The starting design is a 66-residue minibinder with two helices, modelled against Immunity protein 8 from Paenibacillaceae. Its helices lie across the target's strands, and its N-terminal tail extends the contact.

Target: MLVIKALTKIFEDWGDDIDDFYITYHVDISPKEINGASDLFSFELISPRRLERMVGQGDIIIGRGHIITGDFNEKKLEETLRHIINKCSDGDINKANHNLSKYFRWEMDE

Starting binder: NPPRRERTRRWLETRLEQLPEVVEQYAERYEEAREAGDDRRADRFLGLVEKFEAEYDEVRAALAAA

All structures and outcomes here are computed, so every shift in binding is a prediction rather than a measurement.

In the binder's first helix, Trp11 and Arg15 rest on target Phe11, Val22 on target Ile10, and Tyr26 and Arg29 meet target Thr8. In the second, Arg44 pairs with target Asp28, while Leu48 and Phe52 supply hydrophobic contacts. Changes always refer to the binder, and each variant is built on and compared with the working design, the best so far.

We begin with p.Pro3Leu + p.Phe52Ile. Pro3, in the tail, lies against target Tyr22 and Met54, and Phe52 covers target Ile10 and His26. The pair is predicted to impair binding and is set aside. No reliable pose emerges. Losing a rigid proline or a broad aromatic face could each matter.

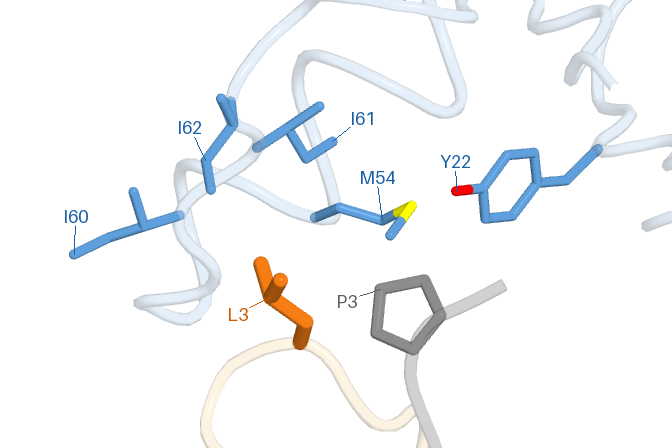
p.Pro3Leu near target Tyr22, Met54 and Ile62, with the old side chain gray, the new one orange and target residues blue. These views use one predicted model apiece and draw its polar contacts as dashes; the text follows the consensus of the predictions, so the two can differ.

In p.Asn1Gln + p.Arg44Lys + p.Phe45Tyr, the original Asn1 makes a backbone hydrogen bond to target Glu44, Arg44 engages target Asp28 and Ser38, and Phe45 grazes Asp28. The modelled interaction gets stronger, and this becomes the working design. Gln1 keeps the backbone bond, Lys44 keeps the salt bridge but bonds only to the backbone of Ser38, and Tyr45 still only grazes Asp28. These contacts do not explain the gain.

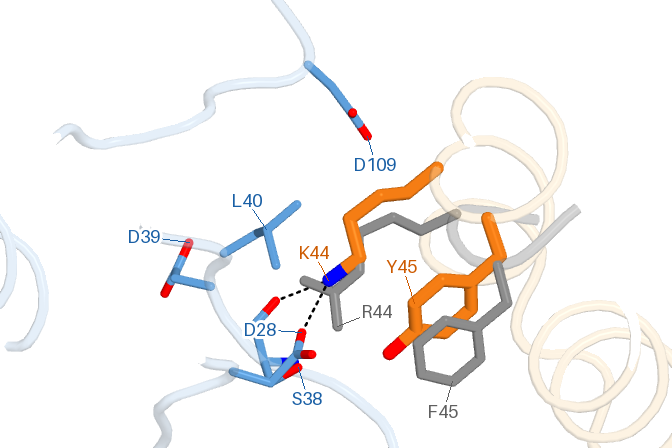
p.Arg44Lys + p.Phe45Tyr beside target Asp28 and Ser38.

Next comes p.Gln1Met + p.Arg4Met + p.Gln18Phe. Gln1 bonds to target Glu44, Arg4 has no lasting partner, and Gln18, in the first helix, hydrogen-bonds to the backbone of target Glu12. The variant is predicted to destabilize the complex. Phe18 spreads over target Lys9 through Glu12, but the pose shifts and the tail lets go of target Glu44, Phe11 and Met54. Added packing may not repay the lost hydrogen bonds.

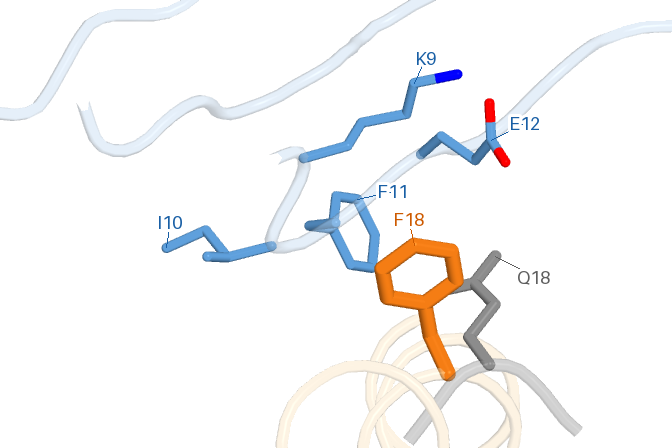
p.Gln18Phe with target Lys9, Ile10, Phe11 and Glu12.

With p.Gln1Gly + p.Lys44Arg, the contacts at stake are Gln1's bond to target Glu44 and Lys44's links to target Asp28 and Ser38. Predicted binding is essentially unchanged, so the working design stays. Gly1 retains the bond, which needs no side chain. Arg44 turns to target Asp109 and Tyr45 bonds to Asp28, perhaps an even trade.

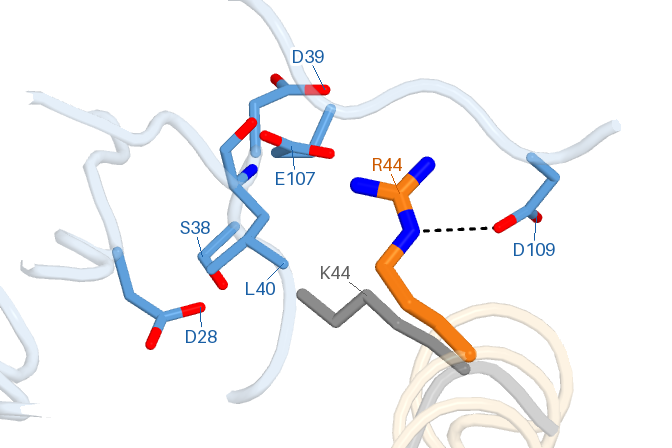
p.Lys44Arg among target Asp28, Ser38 and Asp109.

Consider p.Pro2Leu + p.Asp38Asn + p.Arg41Glu. Pro2 sits on target Phe11. Asp38, between the helices, brushes target Gly36 and Ala37, and Arg41, in the second helix, bonds to the backbone of Gly36. Together the changes are predicted to improve binding, and all are carried forward. Leu2 makes only faint contact and Gln1 loses its bond, but Asn38 settles on Gly36 and Glu41 hydrogen-bonds to both backbone and side chain of target Ser38. A carboxylate accepts bonds well from amide and hydroxyl groups, which may account for the gain.

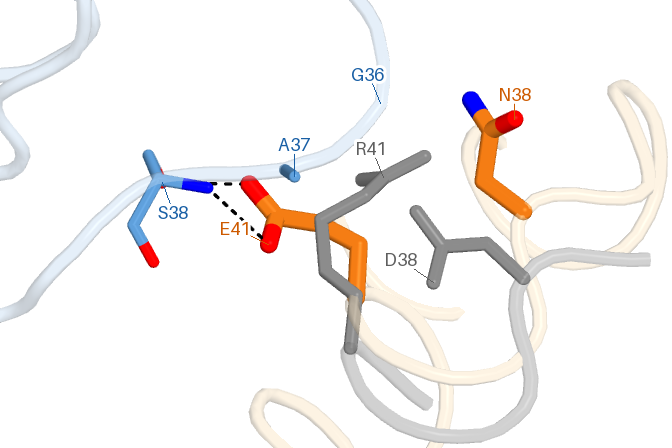
p.Arg41Glu + p.Asp38Asn at target Gly36, Ala37 and Ser38.

The variant p.Leu2Phe + p.Glu41Pro + p.Tyr45Phe replaces Glu41, bonded to target Ser38, along with Leu2 and Tyr45, which lightly touch the target around Tyr22 and Asp28 respectively. It is predicted to diminish binding. Phe2 merely brushes Tyr22, Phe45 has no stable contact, and Asn38 leaves target Gly36. Pro41 touches Gly36 but cannot reproduce the Ser38 bonds, a plausible cost.

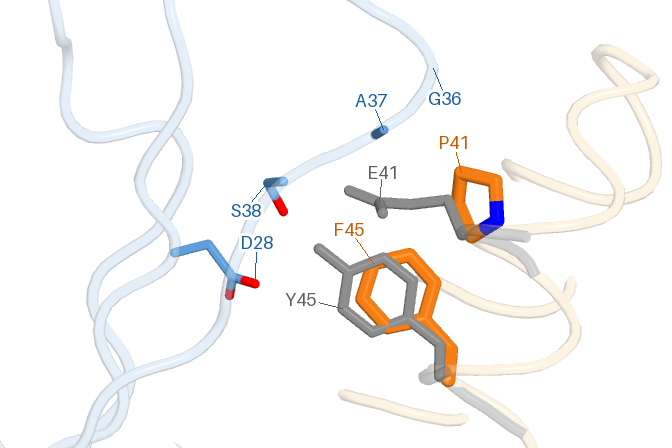
p.Glu41Pro + p.Tyr45Phe near target Asp28 and Gly36 to Ser38.

Now take p.Pro3Val + p.Tyr26Ala + p.Phe52Met. Pro3 contacts target Tyr22 and Met54, Tyr26 lies on target Thr8 and bonds to target His26, and Phe52 spans target Ile10 and His26. The modelled interaction gets weaker. The binder repositions, with Val3 just reaching target Ile62, Ala26 out of contact and Met52 keeping only Ile10. Removing both aromatic rings probably leaves the strands poorly covered.

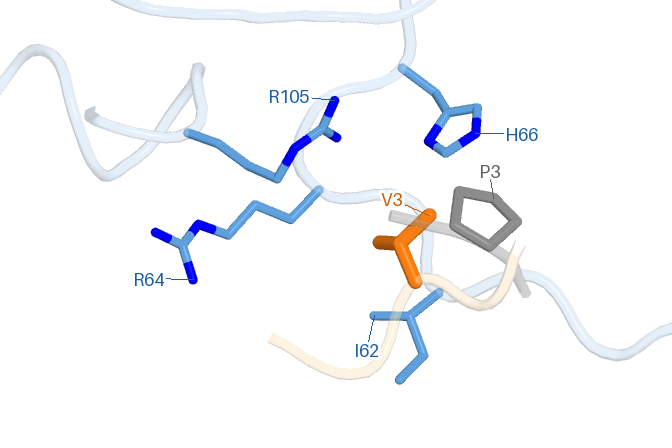
p.Pro3Val near target Ile62, Arg64 and His66, with the old binder laid onto the new pose.

In p.Gln1Gly + p.Gln25Ser + p.Lys44Arg, the outgoing Gln1 has no regular partner, Gln25 in the first helix skims target Thr8, and Lys44 holds target Asp28 and Ser38. This combination is predicted to impair binding. Gly1 and Ser25 behave like their predecessors. Arg44 keeps Ser38 and gains target Leu40, while Arg29 and Tyr45 take over Asp28 and Glu41 slips off target Ala37. The contacts offer no clear cause.

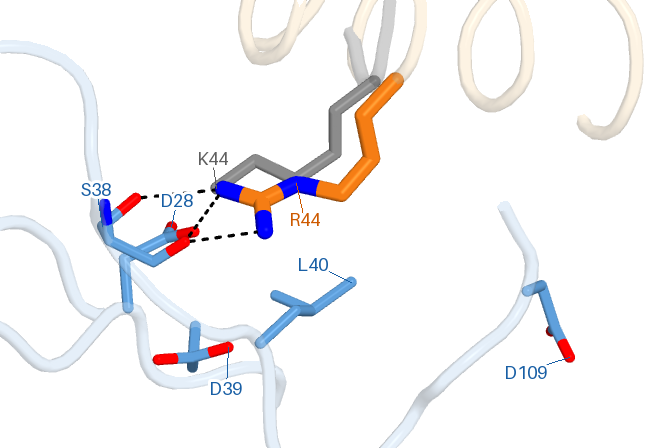
p.Lys44Arg with target Asp28, Ser38 and Leu40.

The pair p.Tyr26His + p.Arg29Asn alters neighboring turns of the first helix. Both old residues lie against target Thr8, with Arg29 bonded to it and Tyr26 bonded to target His26. The changes are predicted to destabilize the complex severely, and no trustworthy pose is found. Both replacements are polar but shorter, so they may not reach the strands.

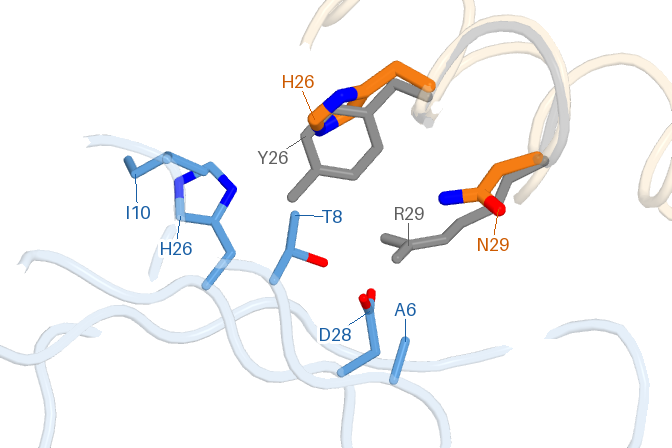
p.Tyr26His + p.Arg29Asn near target Thr8 and His26, with the variant laid onto the earlier design's pose.

For p.Arg29Met + p.Tyr45Trp, recall that Arg29 bonds to target Thr8 and Tyr45 grazes target Asp28 and Ser38. The modelled interaction gets much weaker. Met29 hardly touches target Ala6, Trp45 leans on Asp28, and Glu41 loses its bond to the Ser38 side chain. Despite new contacts elsewhere, greater hydrophobicity seems a poor substitute for these polar links.

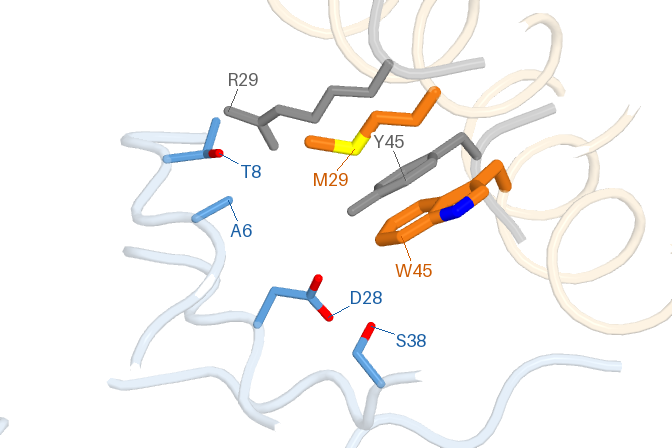
p.Arg29Met + p.Tyr45Trp with target Ala6, Thr8, Asp28 and Ser38.

Then comes p.Arg5His + p.Gln18Leu + p.Val22Ser. Arg5, in the tail, has no persistent contact here, Gln18 bonds to the backbone of target Glu12, and Val22 rests on target Ile10. The set is predicted to diminish binding sharply, leaving the pose uncertain. The chemistry looks mismatched, since leucine's side chain cannot hydrogen-bond and serine offers isoleucine little hydrophobic surface.

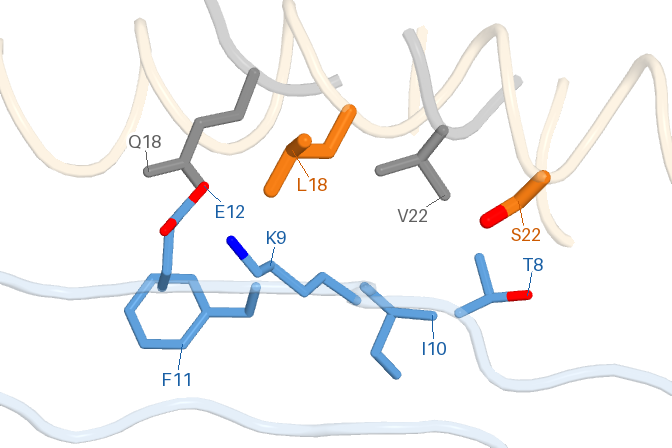
p.Gln18Leu + p.Val22Ser along target Thr8 to Glu12.

In p.Leu2Pro + p.Lys44Arg, two positions return to their starting residues. Leu2 skims target Tyr22, Thr24 and Glu44, and Lys44 engages target Asp28 and Ser38. The variant is predicted to stabilize the complex and becomes the working design. Pro2 lies on target Phe11 and Tyr22. Arg44 keeps Ser38, meets target Asp39 and Leu40, and forms a salt bridge with target Asp109. Binder Arg40 joins it at Ser38 and Asp109, while Tyr45 bonds to Asp28. Arginine at 44 brought no gain in earlier combinations, so the benefit may come from Pro2 or depend on context.

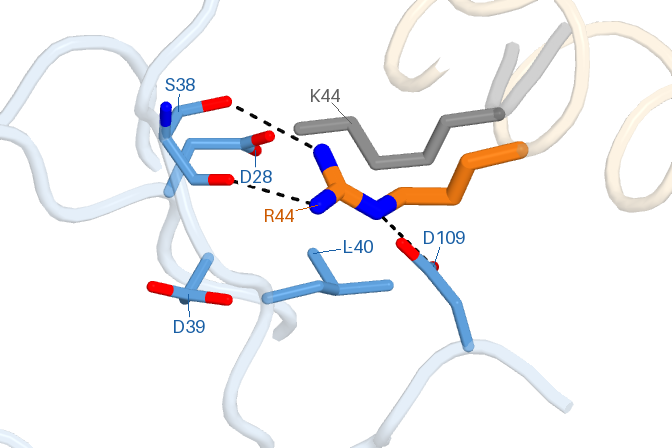
p.Lys44Arg amid target Asp28, Ser38, Asp39, Leu40 and Asp109.

The changes p.Gln1Glu + p.Arg5Lys + p.Asn38Gln all fall in loops. Gln1 again bonds to target Glu44, Arg5 is unengaged, and Asn38 touches target Gly36. They are predicted to impair binding. Glu1 and Gln38 preserve those contacts and Lys5 pairs with target Asp59, but Arg40 loses its salt bridge to target Asp109, Arg44 leaves target Leu40, and Tyr45 releases target Asp28. These indirect losses may outweigh the new ion pair.

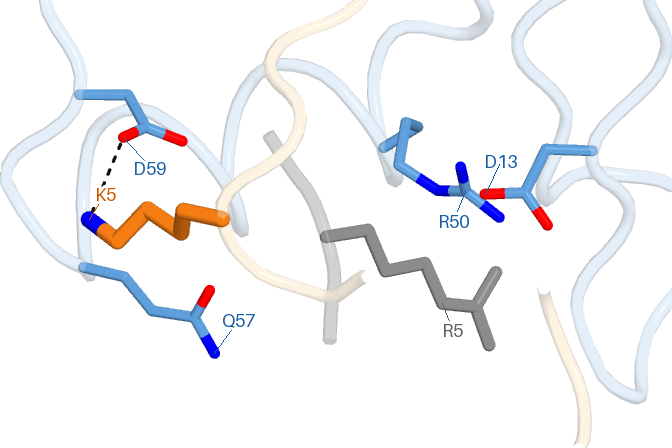
p.Arg5Lys near target Asp13, Arg50, Gln57 and Asp59.

With p.Tyr26Glu + p.Tyr45Asn, each helix gives up a tyrosine. Tyr26 contacts target Thr8 and His26, and Tyr45 bonds to target Asp28. The modelled interaction gets far weaker, with no dependable pose. Neither replacement combines a ring with a far-reaching hydroxyl, and Glu26 may also be unwelcome on this acidic target.

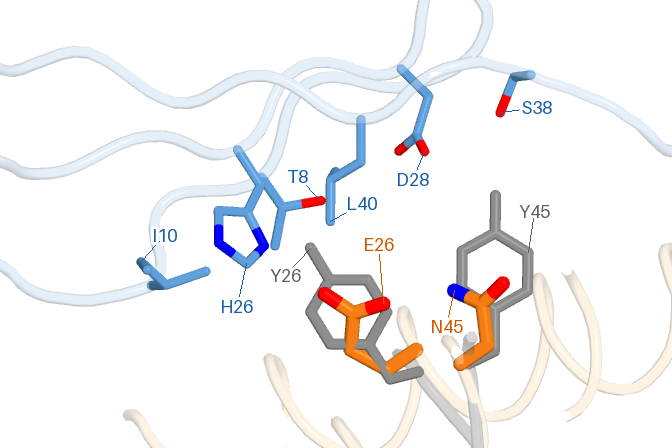
p.Tyr26Glu + p.Tyr45Asn with target Thr8, His26 and Asp28.

In p.Arg29Tyr + p.Glu41Arg + p.Arg44Lys, the old Arg29 bonds to target Thr8, Glu41 grips target Gly36 to Ser38, and Arg44 links Ser38 with target Asp109. The variant is predicted to destabilize the complex greatly. In a shifted pose, Tyr29 moves to target Ala6 and Leu7, Arg41 only rests against Ser38, Lys44 makes glancing contacts, and Pro2 detaches. Positions 41 and 44 held these same residues in an earlier working design, so the cause may include losing Arg29 as well as the Ser38 network.

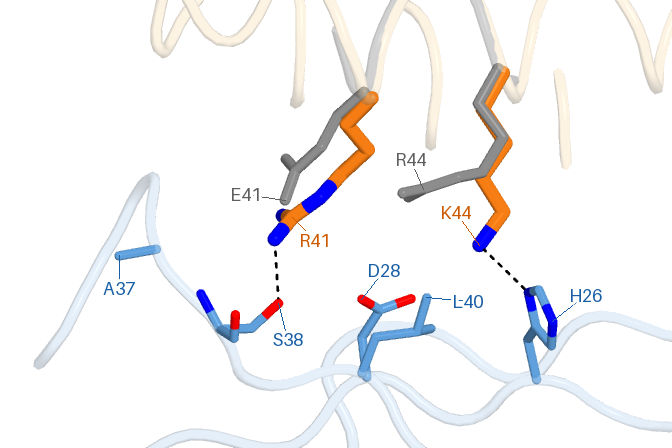
p.Arg44Lys + p.Glu41Arg near target Asp28, Ser38 and Leu40, with the old binder laid onto the new pose.

Now consider p.Gln25His + p.Glu41Asp + p.Leu48Phe. Gln25 skims target Thr8, Glu41 bonds to target Ala37 and Ser38, and Leu48 touches target His26. These changes are predicted to diminish binding substantially. His25 bonds to Thr8 while Arg29 loses that bond, and Phe48 adds target Leu40. Asp41 retains only the Ser38 backbone bond, and Arg44 loses the Ser38 side chain and target Asp109. A shorter acid or a bulkier neighbor may disturb this network.

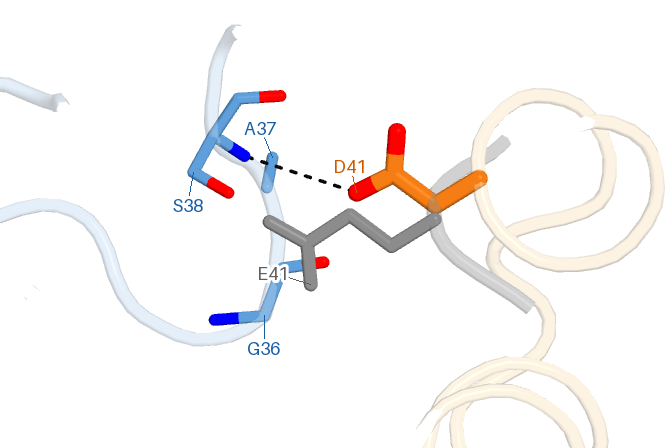
p.Glu41Asp beside target Gly36, Ala37 and Ser38.

The best design overall is the one reached with p.Leu2Pro + p.Lys44Arg. It differs from the start by p.Asn1Gln + p.Asp38Asn + p.Arg41Glu + p.Phe45Tyr, has a confidently modelled interface, and is predicted to improve binding greatly.

Final binder: QPPRRERTRRWLETRLEQLPEVVEQYAERYEEAREAGNDREADRYLGLVEKFEAEYDEVRAALAAA

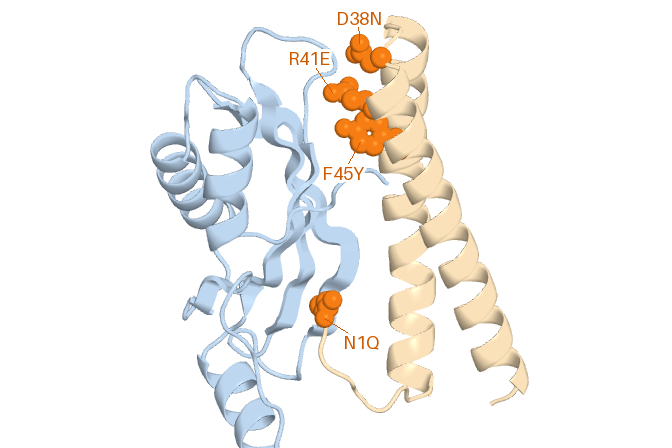
The final complex, with the target pale blue, the binder pale orange and side chains that differ from the start as orange spheres.

What does this target want? Because changes came in groups, the preferences at single positions are inferences. The predictions favor hydrophobic cover over target Ile10, Phe11, Tyr22, His26 and Met54, supplied by binder Pro2, Pro3, Trp11, Val22, Leu48 and Phe52. Along the strands they favor long hydrogen-bonding side chains: binder Gln18 for the backbone of target Glu12, Tyr26 for His26, Arg29 for Thr8 and Tyr45 for Asp28. Around target Gly36 to Ser38 they favor binder Asn38 and the full reach of Glu41, with binder Arg40 and Arg44 meeting acidic target Asp109, although lysine also serves at 44 in some contexts. They argue against shrinking the aromatic residues, replacing Arg29 or Glu41, and trading established hydrogen bonds for hydrophobic bulk.